# Side-chain changes in a minibinder against adenylate cyclase

A tryptophan on a strand of the target, an adenylate cyclase from percomorph fishes, offers its broad ring to two of the binder's three helices. The site also includes a helical patch rich in leucine and isoleucine, several charged residues, and loops with exposed backbone groups.

Target sequence: DPRHFHQWLTDPAAQSDRSSEVWITRGQQEDPSGHGGAEQRLEATARLDFLWRLQARKEVEDMKELREHNECLLLNILPAHVAQHFLERDRNNELYSQSYERVGVLFASLPGFSKFYEQKELIHQHVECLRLLNHIITGFDELMDECYFQEVEKIKTIGSSYMAASGLSPDRQVRAFSPSCEDAWSHLTELVLFALAMQEILKHINTHTGNSFQLRVGIAHGPVIAGVIGATKPQYDIWGTTVNLASRMESTGVSGRIQVPQTTSCILVERGFLRQLRGSIYIKGISERHGKVRHRVSSVNYGIM

Starting binder, 73 residues: GSSFRYSQEDLQRLINLTFRIYQYLVSQIDDPEDKERLSELFTRVIYALADNNNEELVEILEELRKFVKEVFS

Predicted starting complex, target first:
Amino acid sequence: DPRHFHQWLTDPAAQSDRSSEVWITRGQQEDPSGHGGAEQRLEATARLDFLWRLQARKEVEDMKELREHNECLLLNILPAHVAQHFLERDRNNELYSQSYERVGVLFASLPGFSKFYEQKELIHQHVECLRLLNHIITGFDELMDECYFQEVEKIKTIGSSYMAASGLSPDRQVRAFSPSCEDAWSHLTELVLFALAMQEILKHINTHTGNSFQLRVGIAHGPVIAGVIGATKPQYDIWGTTVNLASRMESTGVSGRIQVPQTTSCILVERGFLRQLRGSIYIKGISERHGKVRHRVSSVNYGIM
Amino acid sequence: GSSFRYSQEDLQRLINLTFRIYQYLVSQIDDPEDKERLSELFTRVIYALADNNNEELVEILEELRKFVKEVFS
């Protein structure tokens, strides 16, 4: 997996070994004795703040260098004689992709379906399994046409997994949403309700077909980039860290449940959903360099009830 | 792999550049199978950029460079 997320664990200050001077200073700053310690604590805090600003500036410079490097790599695709014609073009490219800031992304899968399929020995049994999967997917697609889910759209199906997103409307792509506006998050509410409806449809299909599959759902929200690619069959798709996070919520989730990261859960609780803490999932992240402390990111996951 | 992720703005800039290169090349190719192969390779580029998978990105770009060189030879 080329993508990883920090998983929030117990305070990294417990890892205040001396190779992390900033950590060590922070851990040692907890002097309960009082007044002299308070003054030294203020000086240490000021030094930590300065070092963090310096680190942040360096990180921004490093990200710019990475972008520039990869721009050069991309341009190297073009042979010299082709590149001359390409370089004559205008750099306006808003027609090819669009950025959205607050999109809900859903992945849903049927754990155990692949094994159920592989355990069949006869060709007609395999055909029946695929017809069942198609029946389930069709049921989900029909939900998409309901008036209650106007902001939800299907992105694609990946094997037995279903990918959908909400909030890809034009009026959401150009401005930052205010969290105080109820319309700011109605699309996320719709996406969760869509997931619950999917689980109900699956229950009905199970009863009719004598099966007991459960839907495992992951949802996250955040920025995405959308576009269309494909010469013979253009396909709309979305990309970004939000997509990867939602996929991770699904793959690490529990059958029959909806898993979301903490940031998404906070919004959903304000919209009346109940949540249950599942715990922290460690995601390999940015390590310390040269004793500097970097912002650590960890994911705290919740099940929506 | 890299521990840095692109900002949303930088990622969009790279993906847009990728689309610009793709659209230009596809406009210069007549063979539908070559167009489809190109779209498959560029799709992989976009996913590698979005996933911050530099190893896959370098591999795909080398494959893509060879393909373009062959088509435009």
């Amino acid at each position: 997996d080329p993508r990883h997320f920090h998983q929030w664990l117990t305070d990294p200050a417990a890892q205040s070994d001396r190779s992390s001077e900033v950590w060590i200073t922070r851990g040692q700053q907890e002097d309960p004795s009082g007044h002299g310690g308070a003054e030294q604590r203020l000086e240490a805090t000021a030094r930590l703040d300065f070092l963090w600003r310096l680190q942040a500036r360096k990180e921004v410079e490093d990200m710019k260098e990475l972008r520039e490097h990869n721009e050069c790599l991309l341009l190297n695709i073009l042979p010299a004689h082709v590149a001359q014609h390409f370089l004559e073009r205008d750099r306006n490219n808003e027609l090819y992709s669009q950025s959205y800031e607050r999109v809900g992304v859903l992945f849903a899968s049927l754990p155990g379906f692949s094994k159920f399929y592989e355990q069949k020995e006869l060709i007609h049994q395999h055909v029946e399994c695929l017809r069942l999967l198609n029946h389930i997917i069709t049921g989900f697609d029909e939900l998409m046409d309901e008036c209650y889910f106007q902001e939800v759209e299907k992105i694609k199906t990946i094997g037995s997994s279903y990918m959908a997103a909400s909030g890809l409307s034009p009026d959401r792509q150009v401005r930052a949403f205010s969290p105080s506006c109820e319309d700011a998050w109605s699309h996320l509410t719709e996406l969760v309700l869509f997931a619950l409806a999917m689980q109900e449809i699956l229950k009905h299909i199970n009863t009719h077909t004598g099966n007991s599959f459960q839907l495992r759902v992951g949802i996250a929200h955040g920025p995405v980039i959308a576009g269309v690619i494909g010469a013979t069959k253009p396909q709309y798709d979305i990309w970004g860290t939000t997509v990867n996070l939602a996929s991770r919520m699904e793959s690490t989730g529990v059958s029959g449940r909806i898993q979301v990261p903490q940031t998404t859960s906070c919004i959903l609780v304000e919209r009346g959903f109940l949540r249950q803490l599942r715990g922290s999932i460690y995601i390999k992240g940015i390590s310390e360099r040269h004793g500097k402390v970097r912002h650590r990111v960890s994911s705290v996951n919740y099940g929506i009830m | 792999g890299s521990s840095f992720r692109y900002s949303q703005e930088d990622l969009q800039r790279l993906i847009n550049l990728t689309f610009r290169i793709y659209q230009y090349l596809v406009s210069q190719i007549d063979d539908p199978e070559d167009k489809e192969r190109l779209s498959e390779l560029f799709t992989r580029v976009i996913y590698a950029l979005a996933d911050n998978n530099n190893e896959e990105l370098v591999e795909i770009l080398e494959e893509l460079r060879k393909f373009v060189k062959e088509v435009f030879s």

Every structure and binding outcome described here is computed, not measured. Each candidate is made from the best design so far, called the template, and compared with it.

## Y24I and Y47Q

In the binder's first helix, Y24 lies against target V82 and F86. In its second, Y47 rests on the tryptophan, W239, and hydrogen-bonds to target K156 and D237. Replacing both is predicted to be harmful, and the starting design remains the template.

I24 keeps only F86, while Q47 exchanges the tyrosine's partners for a hydrogen bond to target N244. Losing the ring beside W239 is a plausible cause, though the two changes are not separated.

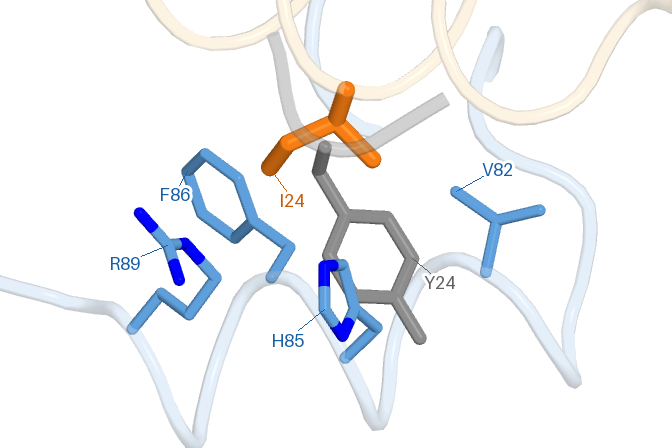
Y24I, with the old side chain in gray, the new one in orange, and target V82, H85, F86 and R89 in blue. These views use one predicted model apiece and draw its polar contacts as dashes; the text counts only contacts that most of the models share.

## N16S and A50V

Binder N16, in the first helix, hydrogen-bonds to target S97, while A50, in the second, grazes W239, G240 and N244. This pair is predicted to be harmless but brings no gain, so it is set aside.

S16 hardly reaches S97, whereas V50 settles against W239. Added nonpolar contact may offset the lost bond.

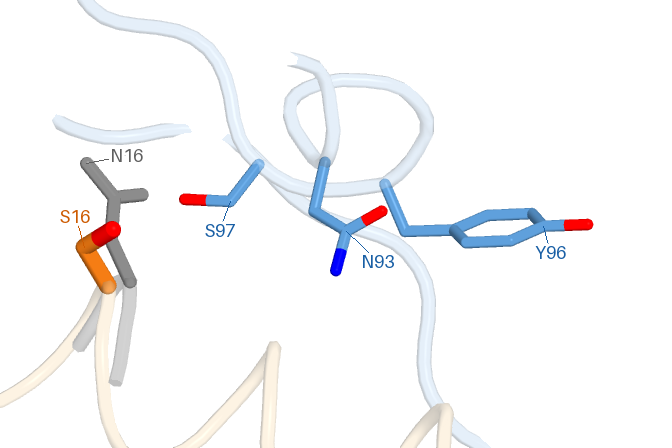
N16S beside target N93, Y96 and S97.

## Q23F and L64V

Q23 in the binder's first helix touches target Y96, and L64 in its third touches I77. The prediction is that these changes are harmless, and the template stays.

F23 and V64 keep the same partners, suggesting that both positions allow some variation in size.

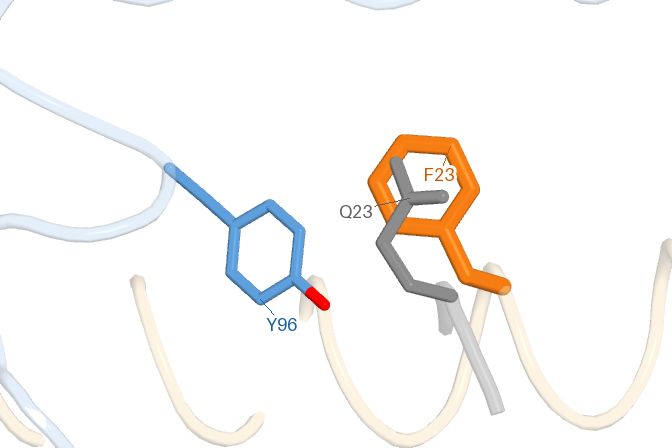
Q23F next to target Y96.

## S2M and R5L

In the binder's opening loop, S2 has no stable partner and R5 leans on target T241. Making both nonpolar is predicted to be harmless, and neither change is retained.

M2 brushes target K284, and L5 touches T241 and I286. Contacts from a presumably flexible end may be worth little here.

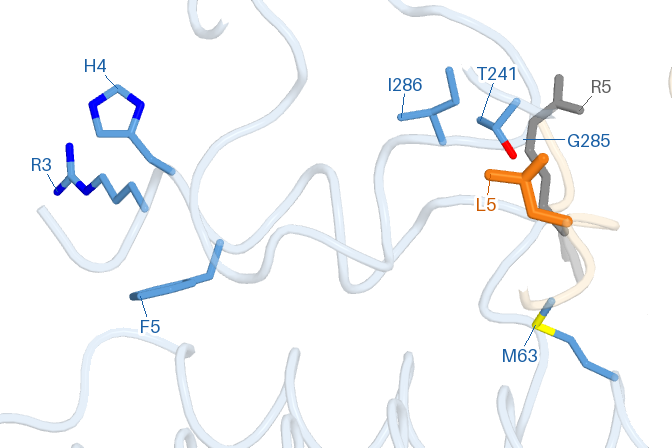
R5L with target residues including T241, G285 and I286.

## N16G and V68I

This candidate alters binder N16, the hydrogen-bond partner of target S97, and V68, which meets I77 from the third helix. It is predicted to be harmful and is dropped.

I68 still meets I77, but G16 makes no lasting contact. Serine also gave up the S97 bond, without a net penalty, so glycine's tendency to destabilize helices may be the better explanation. A cost from V68I cannot be excluded.

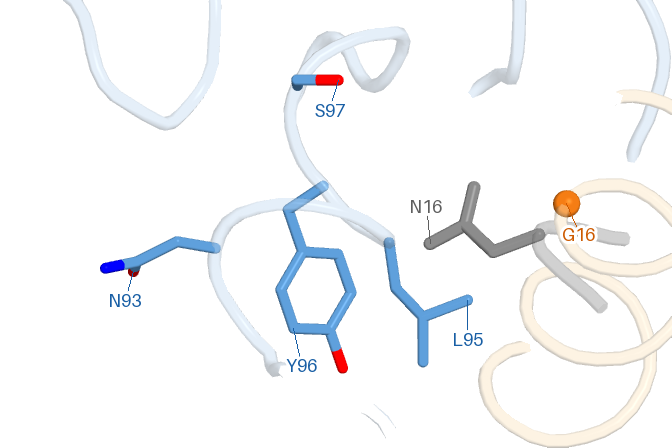
N16G near target N93, L95, Y96 and S97.

## R5I and Y24V

Binder R5 contacts target T241, while Y24 spans V82 and F86. Together the replacements are predicted to be helpful, and this candidate becomes the template.

I5 lies against target G285, and V24 retains F86. Elsewhere, binder A50 gains contact with W239 and F72 with P79, so the binder may seat better overall. Neither change earns the credit alone, but position 24 evidently can do without a ring.

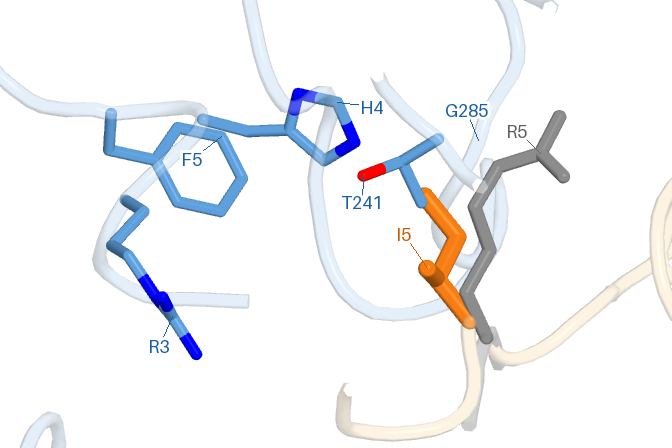
R5I with target R3, H4, F5, T241 and G285.

## I21M, R65Y and F72Y

From the binder's first helix, I21 nestles among target L74, L75, L78 and F86. In the third, R65 skims N76 and F72 rests on P79. The three changes are predicted to be harmful as a group, leaving the template unaltered.

M21 trades L75 for I77, Y65 also reaches I77, and Y72 stays on P79. These contacts do not explain the decline, although flexible methionine may fill the hydrophobic patch less snugly than isoleucine.

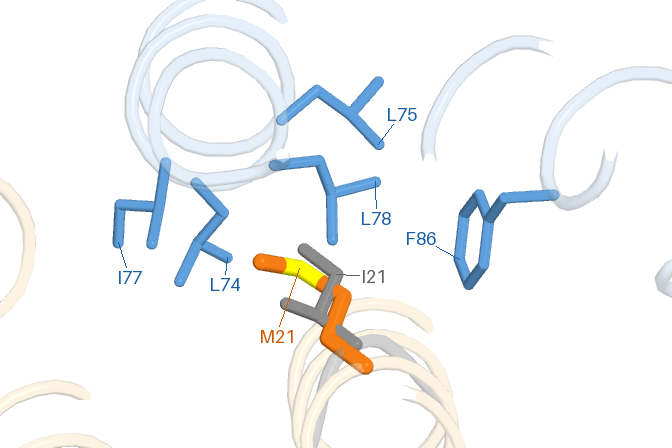
I21M among target L74, L75, I77, L78 and F86.

## Q23H, Q28L and L57F

In the binder's first helix, Q23 touches target Y96 and Q28 only just reaches V82. L57, in the third, lies on N70. Predicted to be helpful, this combination is carried forward.

H23 keeps Y96, L28 sits firmly against V82, and F57 covers L74 as well as N70. Binder L61 also gains L74. Fuller burial of the target's nonpolar helical surface probably accounts for the shared benefit.

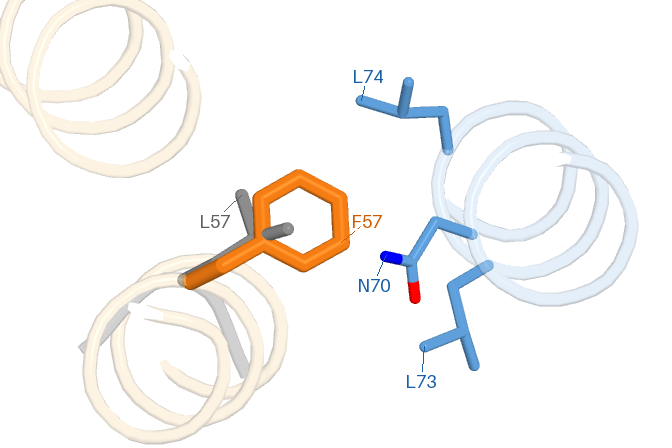
L57F against target N70, L73 and L74.

## E36H and S39L

The binder's second helix faces a target loop, where E36 hydrogen-bonds to T232 and S39 touches G230. Changing both is predicted to be harmful, so the template holds.

L39 remains on G230, but H36 has no persistent partner. The lost hydrogen bond may be responsible, or leucine may suit this exposed backbone less well than a small polar residue.

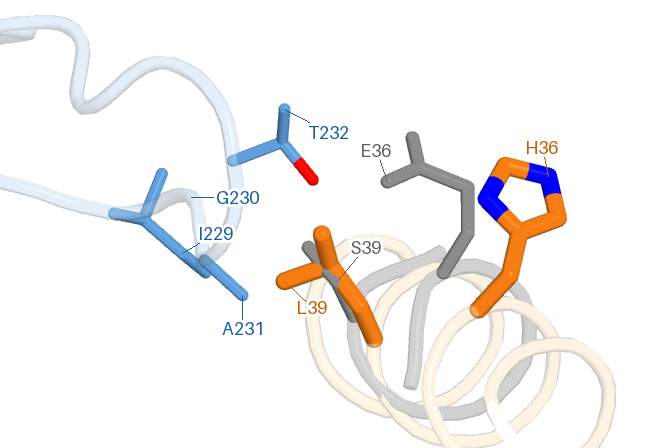
S39L and E36H along target I229, G230, A231 and T232.

## G1S and Y47Q

G1, at the binder's tip, makes no regular contact, whereas Y47 engages target K156, D237 and W239. The pair is predicted to be severely harmful and is discarded.

S1 remains free of the target, and Q47 merely grazes W239. Both candidates carrying Y47Q fare worse, which implicates that change. Glutamine presumably cannot replace a ring that covers tryptophan while holding a hydroxyl out to charged partners.

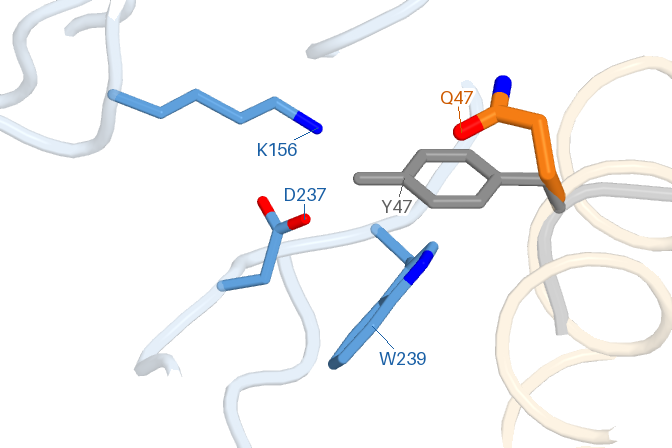
Y47Q with target K156, D237 and W239.

## F19L and S27E

Binder F19 reaches from the first helix to target Y96, S97, G227, V228, I229 and W239. S27, farther along, has no consistent partner. These changes are predicted to be helpful, and both enter the template.

L19 keeps Y96, I229 and W239, and E27 makes no stable contact. Binder Y22 and H23 gain hydrogen bonds to the backbone of target G230 and V228, respectively, although Y47 loses its bond to D237. The smaller leucine may let the helix approach the loop, while glutamate may stabilize the helix itself.

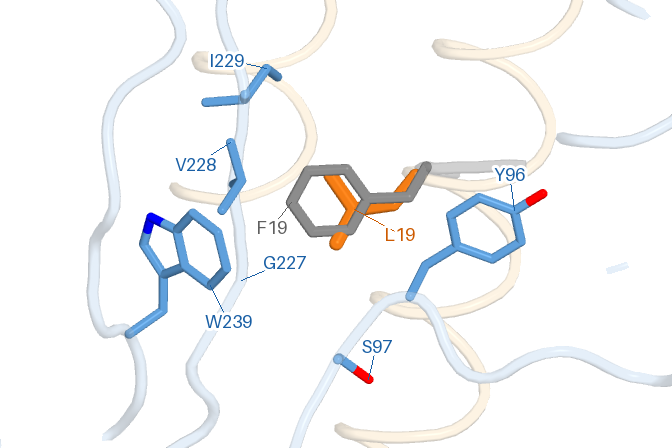
F19L amid target Y96, S97, G227, V228, I229 and W239.

## F4V and R13E

F4, in the binder's opening loop, covers target M63 and L66. R13, in the first helix, forms a salt bridge with target E71 but lies against the like-charged R67. The predicted effect is harmful, and both original residues stay.

V4 keeps only M63. E13 pairs with R67 but now sits near E71, so reversing the charge simply moves the repulsion. The cost may come from that exchange or from the lost L66 contact.

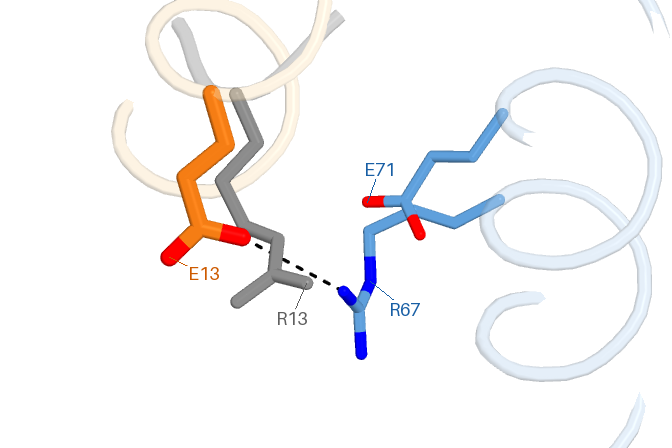
R13E beside target R67 and E71.

## Q8F and T43R

Early in the binder's first helix, Q8 touches target P223 and I225 and hydrogen-bonds to S99 and the V224 backbone. T43, in the second, brushes I229. The changes are predicted to be harmless, without displacing the template.

F8 lies across the same residues without the hydrogen bonds, and R43 rests on I229. Broader surface contact may compensate for the polar interactions given up.

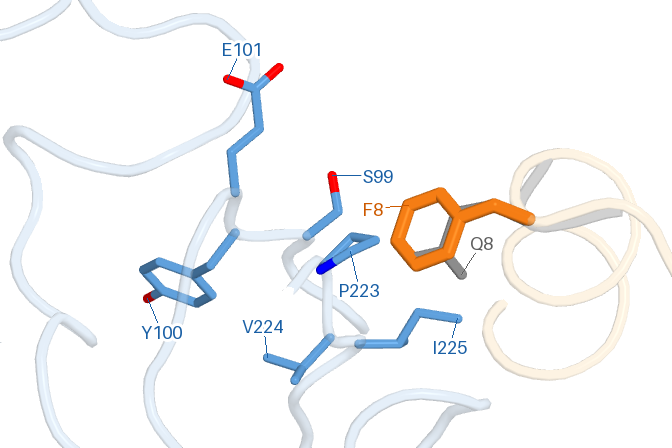
Q8F with target residues including S99, P223, V224 and I225.

## Q12A and L28F

Along the binder's first helix, Q12 touches target I225 and L28 touches V82. This pair is predicted to be harmless and is not adopted.

A12 still reaches I225, and F28 adds target H85 to V82. Binder E27 gains a salt bridge with R89 while Q8 loses its hydrogen bonds, so gains and losses may cancel.

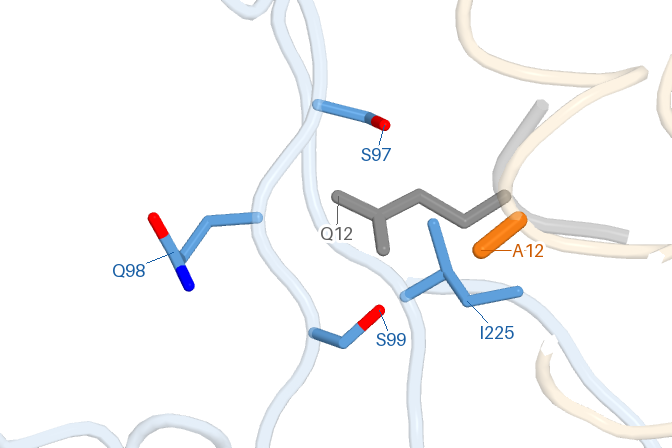
Q12A near target S97, Q98, S99 and I225.

## The resulting design

The best design is the template established by F19L and S27E, which also carries R5I, Q23H, Y24V, Q28L and L57F. It is predicted to be far better than the start, and its interface is modelled with confidence.

Final sequence: GSSFIYSQEDLQRLINLTLRIYHVLVELIDDPEDKERLSELFTRVIYALADNNNEEFVEILEELRKFVKEVFS

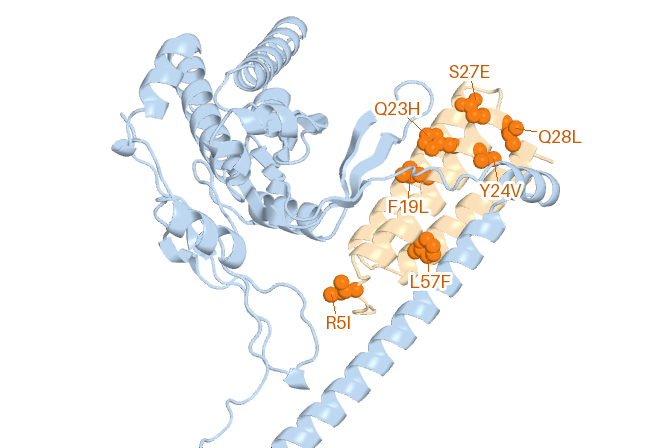
The final complex, with the target in pale blue, the binder in pale orange, and side chains that differ from the start as orange spheres.

## What this target wants

The predictions favor a binder that surrounds target W239 with aliphatic side chains at 15, 19 and 46, plus a tyrosine at 47 that also hydrogen-bonds to K156. They also favor nonpolar cover for the target's L74 to F86 surface, supplied by binder L17, I21, V24, L25, L28, F57 and L61. Polar contacts complete the interface: binder D10 and R13 pair with target R67 and E71, while Y22, H23 and E36 hydrogen-bond along the V228 to T232 stretch.

Binder positions 5, 8, 12, 23 and 28 appear tolerant of substitution. The clearest change to avoid is Y47Q. Because changes come in groups, the predictions argue more tentatively against glycine at 16, methionine at 21, a smaller residue at 4, charge reversal at 13, and replacing E36 and S39 with histidine and leucine.